The target was a nucleotidyltransferase domain-containing protein from Chloroflexota, possibly a single domain of it.

Target sequence: MLYSGTGCAMVDLALQPRIIELEAYLPRLRAYLRRPEISLAYLYGSYAKGRPWLHSDVDIAVLLTEEIEEREYFDYRLRYIGGIAHLLHFDDVDVQVLNGASVEFQYQVIAGGRVLFVQQEAIRVRFETQVMLAYFDLKPILDEYYRHLFRRIKEGKFSARLPGYIAQAKAAAGRSRSVGRLSGTQS

Starting minibinder sequence: MSEEDKRNIRRLVEKVEKLQPLLIEIGVKEYRKAGYSPEEARKLAEETASEFLEVFLRVAEVAKKFL

The two are predicted to dock like this:
Amino acid sequence: MLYSGTGCAMVDLALQPRIIELEAYLPRLRAYLRRPEISLAYLYGSYAKGRPWLHSDVDIAVLLTEEIEEREYFDYRLRYIGGIAHLLHFDDVDVQVLNGASVEFQYQVIAGGRVLFVQQEAIRVRFETQVMLAYFDLKPILDEYYRHLFRRIKEGKFSARLPGYIAQAKAAAGRSRSVGRLSGTQS
Amino acid sequence: MSEEDKRNIRRLVEKVEKLQPLLIEIGVKEYRKAGYSPEEARKLAEETASEFLEVFLRVAEVAKKFL
């Protein structure tokens, strides 16, 4: 994100939260997350995508073992937030518990996140498989696919090179006739 | 890995393997309607379906190793 040194003085004068260089802390963060009650931990959000900005949180998601009861999750969250903020020397930390979270949130973490720690790879596979199956059952997958598909078609027409854009030229040449041809011409 | 876990892995793999060709076929039809040639429509439809299923395909690939 910050490549040039010539403009950095104005950012320093603002006394703003920094974008933390999280890679330097990853060994310490992974060591902290190696706890008997954490089955699996992800980094997610903007830091996992490599595109943090000023005020971005370091977002951590944890899957706790079955021995931890739901009424304890809030206390564990606060503990981890404080501990991670301390070890990172960085206050913008968030921790979420994956146990009992919505399938949509769990899916987002799997899709955009990266694994920081896992007790056993089999635990990760079980969790991710269960989430993907639940996501299949919860979402009208075909409707989501049509939305994605039409977005791609629309973007293809705009992002193609305008000079020589064949699809655009064909669309202009094919105005109104496609509907009539399907219903009238062939019969 | 339990037998239940393996059944769930097989279910996920099966759903993805059945879904991908259906999504490609849908994409081919829609890209053709948008004016793309049959060859380009298939190429774009394959890319679009793979993008859409990317997380499912990645999870299924890792999970297969546990069967």

All structures and effects on binding described here are a model's predictions, presumably reasonable but not measured.

## Variant 1: p.Arg11Gln

In the starting design, which served as the template (the best design so far), Arg11 of the binder's first helix packed against target Leu133. With the edit p.Arg11Gln, predicted binding was preserved. Gln11 still lay against Leu133, although binder Leu12 lost touch with target Phe136. That packing presumably needed only the aliphatic stem shared by arginine and glutamine. The template was unchanged.

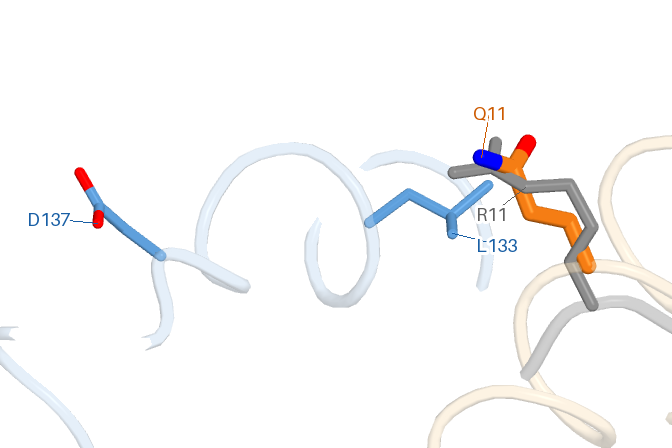
The p.Arg11Gln edit beside target Leu133 and Asp137, with the old side chain gray, the new one orange and target residues blue. Dashes in these pictures mark polar contacts in a single prediction; the description keeps to bonds found in a majority of the models.

## Variant 2: p.Arg11Leu

The edit p.Arg11Leu put a purely hydrophobic side chain where the same arginine met target Leu133. From what the model said, it likely had little effect on binding. Leu11 kept the contact, and binder Leu12 again parted from target Phe136. Pairing leucine with leucine brought no evident gain, so the template kept Arg11.

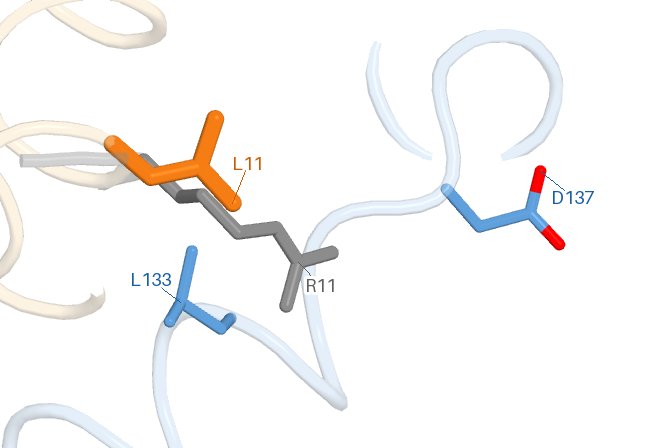
The p.Arg11Leu edit with target Leu133 and Asp137.

## Variant 3: p.Val16Gln

Further along the first helix, Val16 rested on the ring of target Phe136. With p.Val16Gln in place, the binder was predicted to underperform the template. The model could not place the variant with confidence, leaving its contacts unknown. A longer, polar side chain was probably a poor substitute for compact valine against an aromatic surface, and the edit was dropped.

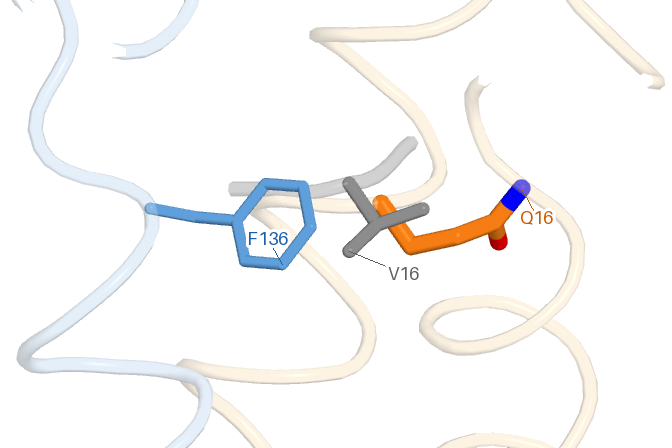
The p.Val16Gln edit with target Phe136.

## Variant 4: p.Leu12Pro

Leu12, in the first helix, nestled among target Thr129, Met132, Leu133 and Phe136. Modeling suggested that, upon p.Leu12Pro, the binder lost much of its affinity for the target. No reliable binding arrangement emerged. Removing leucine probably left this largely hydrophobic patch unfilled, and proline, which lacks a backbone amide hydrogen, may also have distorted the helix. Leu12 stayed.

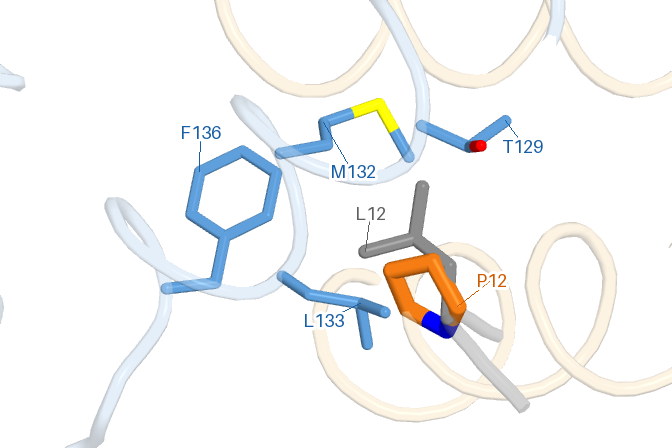
The p.Leu12Pro edit with target Thr129, Met132, Leu133 and Phe136.

## Variant 5: p.Val62Arg

Late in the binder's second helix, Val62 only grazed target Glu121 and Val125. In the p.Val62Arg variant, predicted binding was greatly enhanced. Arg62 formed a salt bridge with Glu121 and packed against target Arg124 and Val125. Its length apparently let it cover surface that valine could hardly reach while delivering a positive charge to the carboxylate. These gains seemed to outweigh the nearby like charge of Arg124. This variant became the template.

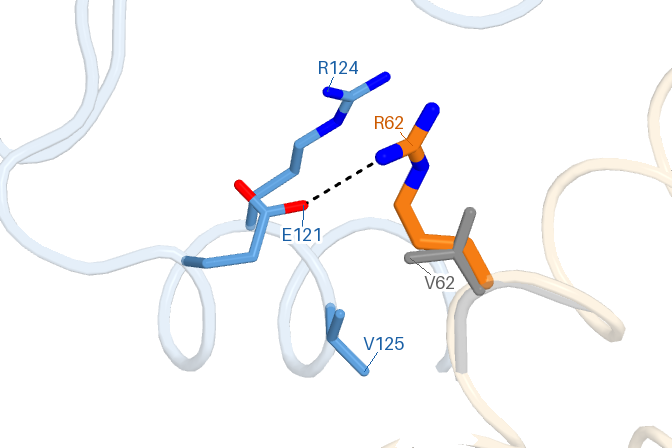
The p.Val62Arg edit with target Glu121, Arg124 and Val125.

## Variant 6: p.Thr48Ser

In the new template, Thr48 of the second helix packed against target Tyr145, Leu149 and Arg152, and hydrogen-bonded to Arg152. According to the model, p.Thr48Ser likely left binding about the same.

Ser48 still touched Arg152 but gave up the other packing and the original hydrogen bond. Instead it hydrogen-bonded to Tyr145 and made a backbone hydrogen bond with target His148, while binder Ala49 gained a backbone hydrogen bond to Tyr145. The new polar contacts may have offset what went with threonine's methyl group. The template kept Thr48.

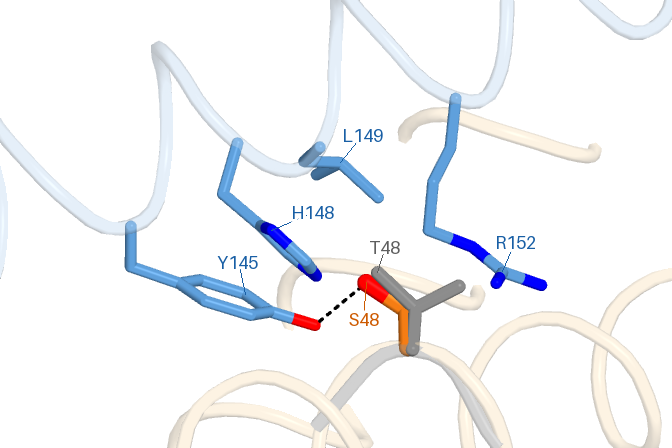
The p.Thr48Ser edit with target Tyr145, His148, Leu149 and Arg152, the old binder laid onto the new pose.

## Variant 7: p.Arg11Glu

The edit p.Arg11Glu reversed the charge of the first-helix residue lying on target Leu133. With it in place, the binder was predicted to fall far short of the template. Glu11 still touched Leu133, but binder Leu12 and Val16 both lost their packing on target Phe136. The helix may have sat less snugly, though the Leu12 contact had also vanished in the harmless glutamine and leucine variants. Those were built before Arg62 was added, so charge could not be singled out as the cause. The edit was discarded.

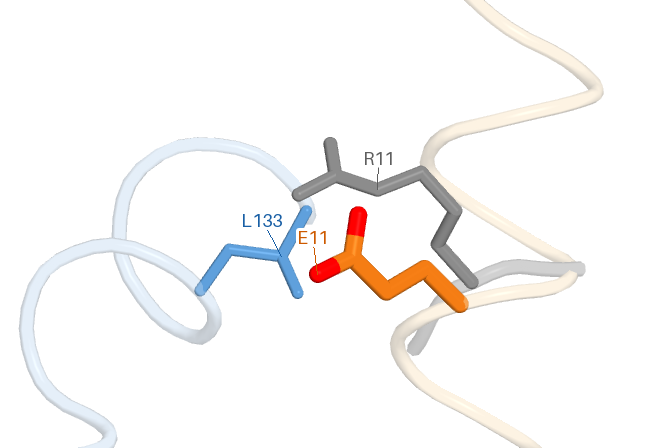
The p.Arg11Glu edit with target Leu133.

## Variant 8: p.Phe56Leu

Phe56, midway along the second helix, packed against target Tyr107, Met132, Tyr135 and Phe136. Modeling suggested that p.Phe56Leu cost the binder a large part of its affinity. Leu56 reached Met132 and Phe136 but neither tyrosine. In the first helix, Leu12 and Val16 came away from Phe136, and Lys15 from target Leu133. The broad ring probably both filled this aromatic pocket and helped seat the neighboring helix, which the smaller leucine could not do. Phe56 was retained.

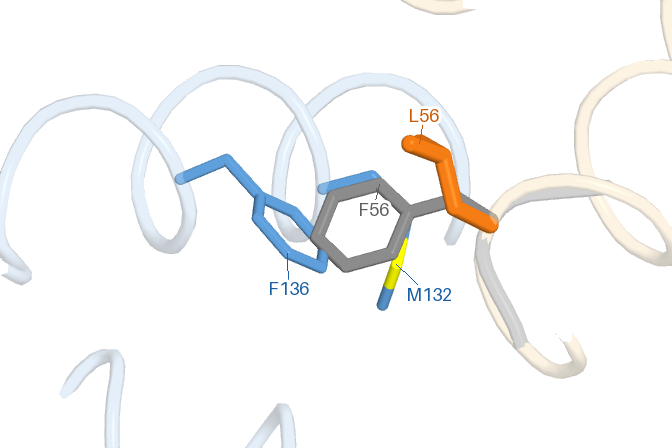
The p.Phe56Leu edit with target Met132 and Phe136, the old binder laid onto the new pose.

## Variant 9: p.Asp5Gln

Near the start of the first helix, Asp5 packed against target Arg126 and formed a salt bridge with it. In the p.Asp5Gln variant, predicted binding was sharply diminished. Gln5 maintained the packing, but its neutral amide could not form the ion pair. The negative charge was therefore likely the valuable feature, and Asp5 stayed.

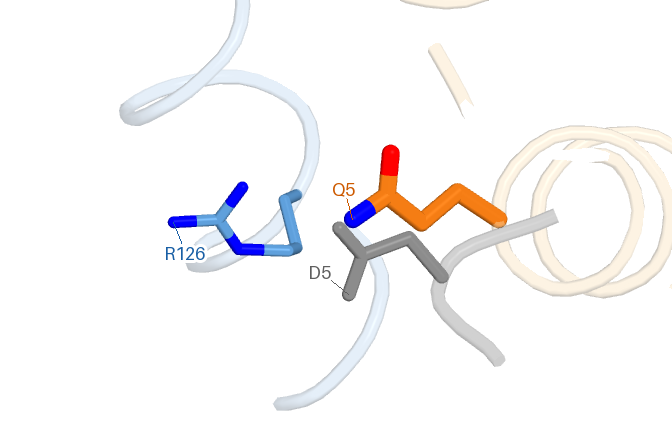
The p.Asp5Gln edit with target Arg126.

## Variant 10: p.Arg11Lys

The edit p.Arg11Lys kept a long, positively charged side chain where the first helix met target Leu133. From what the model said, it likely weakened binding a great deal. Lys11 still packed on Leu133, and the contacts did not explain the drop. Since lysine and glutamate both fared badly, a simple preference for positive charge did not fit either. The template kept its arginine.

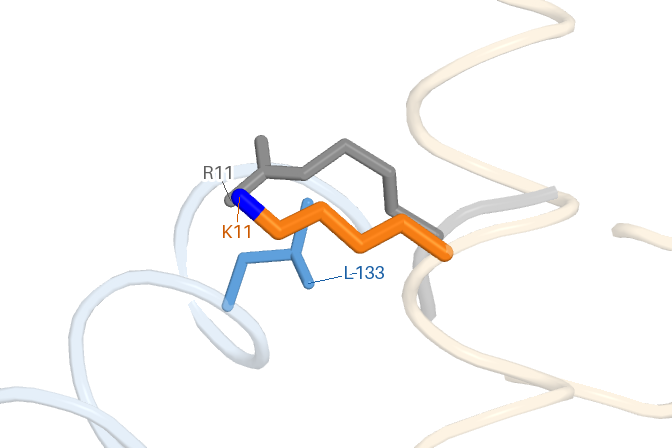
The p.Arg11Lys edit with target Leu133.

## Variant 11: p.Ala63Ile

Ala63, late in the second helix, made only glancing contact with target Val125 and Thr129. With p.Ala63Ile in place, the binder was predicted to perform far worse than the template. Its position on the target became uncertain, so no new contacts could be trusted. Alanine's light touch may have reflected a narrow gap with no room for bulky, β-branched isoleucine. The edit was not kept.

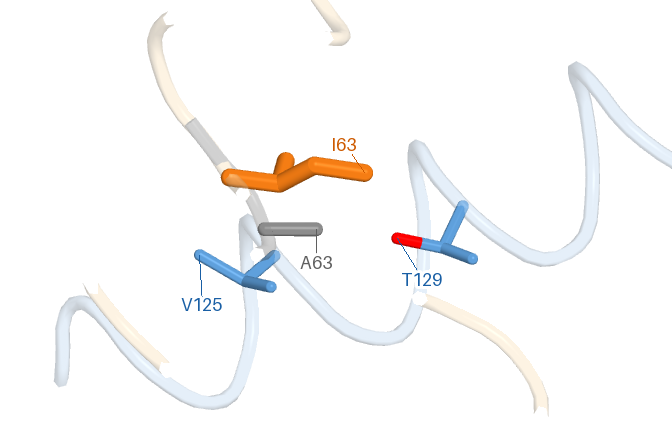
The p.Ala63Ile edit with target Val125 and Thr129.

## Variant 12: p.Asn8Asp

Asn8, in the first helix, lay against target Leu133. Modeling suggested that, upon p.Asn8Asp, the binder lost affinity for the target. Asp8 held the same contact, while the distant binder residue Glu30 lost its packing on target Tyr146. Because the two side chains are nearly the same shape, the likely cost was a charge placed beside a hydrophobic residue with no salt bridge to compensate. Asn8 remained.

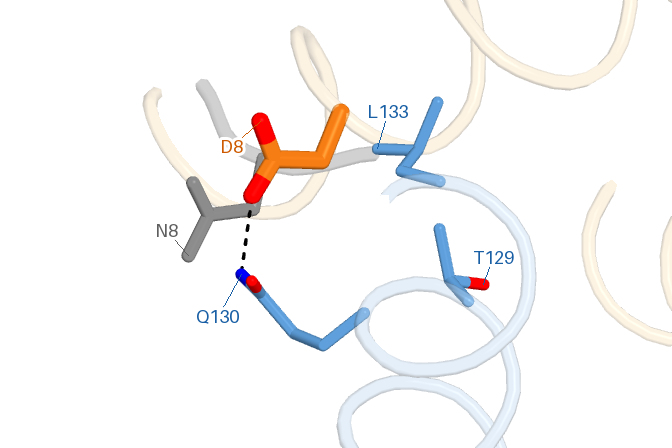
The p.Asn8Asp edit with target Thr129, Gln130 and Leu133.

## Variant 13: p.Leu23Phe

Leu23, further down the first helix, packed against target Tyr145 and made a backbone hydrogen bond with it. In the p.Leu23Phe variant, predicted binding was diminished. Phe23 kept both interactions, but binder Val16 lost contact with target Phe136, and binder Thr48 its packing on target Arg152. The larger ring gained no new partner and may have nudged the helices out of their best fit. The template kept Leu23.

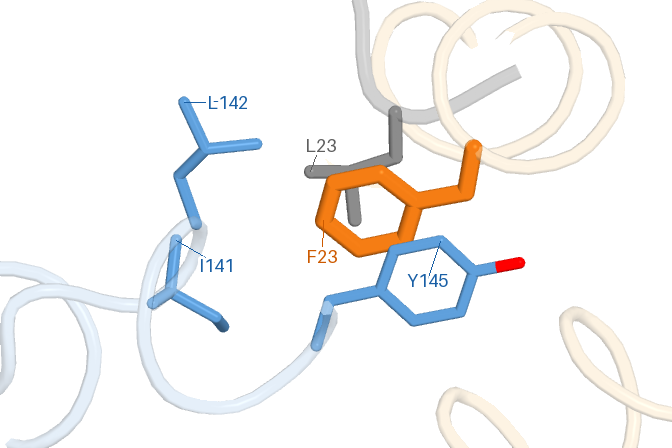
The p.Leu23Phe edit with target Ile141, Leu142 and Tyr145.

## Variant 14: p.Arg11Phe

The edit p.Arg11Phe offered an aromatic ring to target Leu133, the packing partner of binder Arg11. The model indicated that it likely diminished binding severely. Phe11 packed on Leu133 like every other residue tried there, so this contact could not account for the differing outcomes. Both tolerated edits had been made on the starting design and all the damaging ones on the Arg62 template, so the background may have mattered. Arg11 again stayed.

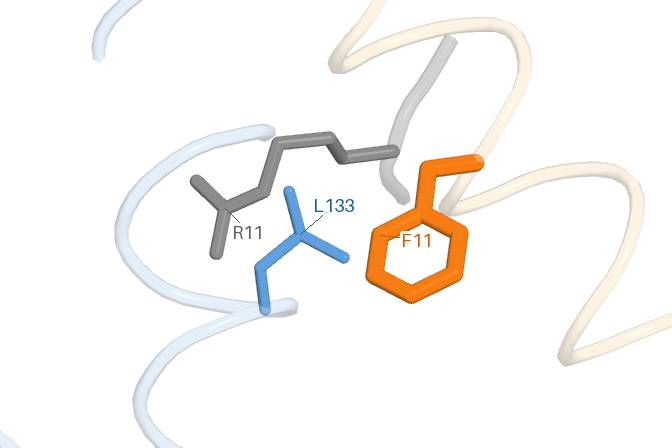
The p.Arg11Phe edit with target Leu133.

## Variant 15: p.Leu12Lys

The edit p.Leu12Lys placed a charge at the first-helix position enclosed by target Thr129, Met132, Leu133 and Phe136. With it in place, the binder was predicted to trail the template by a wide margin. As with proline, the model found no dependable way to seat the binder. Lysine is comfortable in helices, so the two results together suggested a need for leucine's hydrophobic fit, with burial of a charge a probable added cost. The edit was dropped.

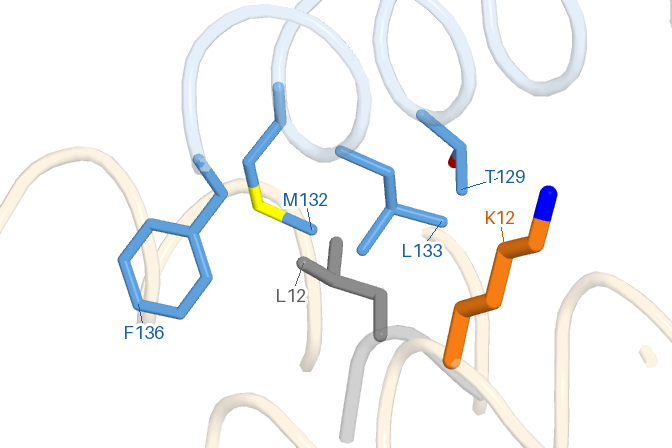
The p.Leu12Lys edit with target Thr129, Met132, Leu133 and Phe136.

## Variant 16: p.Leu22Gln

Leu22, in the first helix, only brushed target Leu142. Modeling suggested that, upon p.Leu22Gln, the binder gained affinity for the target. Gln22 made no consistent contact with the target, and binder Thr48 lost its packing on target Arg152, so the contacts did not explain the gain. Possibly a polar, helix-friendly residue better suited a position left mostly exposed to solvent. This variant became the template.

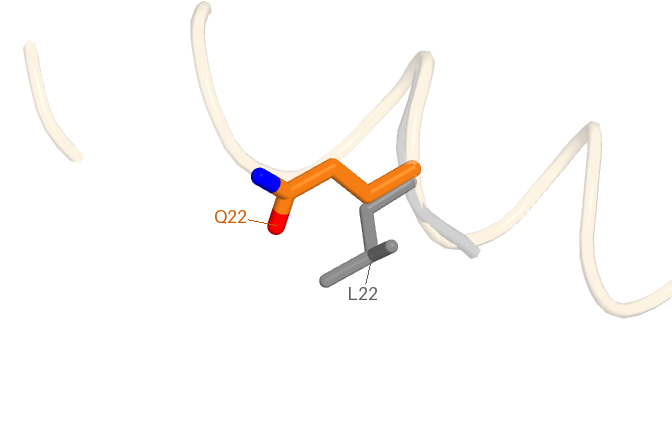
The p.Leu22Gln edit, with the old binder laid onto the new pose and no target residue near enough to be drawn.

## The final design and what the target favors

The best design overall carried p.Val62Arg and p.Leu22Gln. It was predicted to bind far better than the starting design, with a confidently modeled interface.

Final sequence: MSEEDKRNIRRLVEKVEKLQPQLIEIGVKEYRKAGYSPEEARKLAEETASEFLEVFLRVAERAKKFL

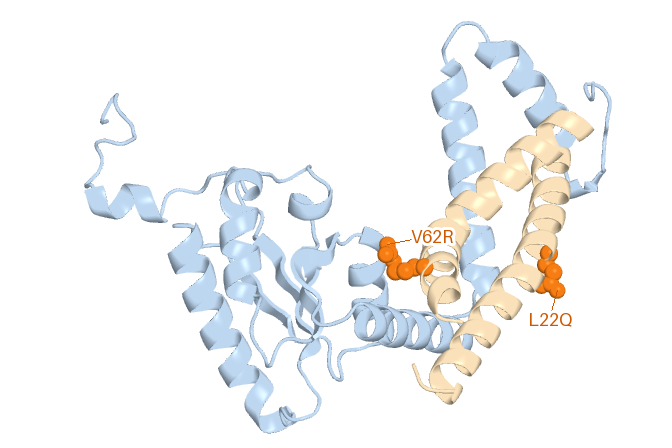
The whole final complex, with the target pale blue, the binder pale orange and the side chains that differ from the start as orange spheres.

The predictions favored a closely fitted hydrophobic center around target Met132, Leu133 and Phe136. On the binder, this meant leucine at 12, compact valine at 16 and an aromatic ring at 56 broad enough to reach target Tyr107 and Tyr135. Further along, target Tyr145 was better served by leucine than phenylalanine at binder position 23, and accepted either threonine or serine at 48. Binder Phe52 also packed there, and binder Glu47 and Glu51 formed salt bridges with target Arg152, but these residues were never varied.

Beside the hydrophobic center, the predictions favored charges with a specific partner: binder Asp5 for target Arg126, and the long binder Arg62 for target Glu121. They also preferred small alanine at binder position 63, neutral asparagine at 8 and polar glutamine at the peripheral position 22. Arginine was the safest choice at 11, for reasons that remained unclear.

The changes to avoid, by these predictions, were proline, charged or polar residues in the hydrophobic center, a smaller side chain at 56, loss of the negative charge at 5, and extra bulk at 23 or 63.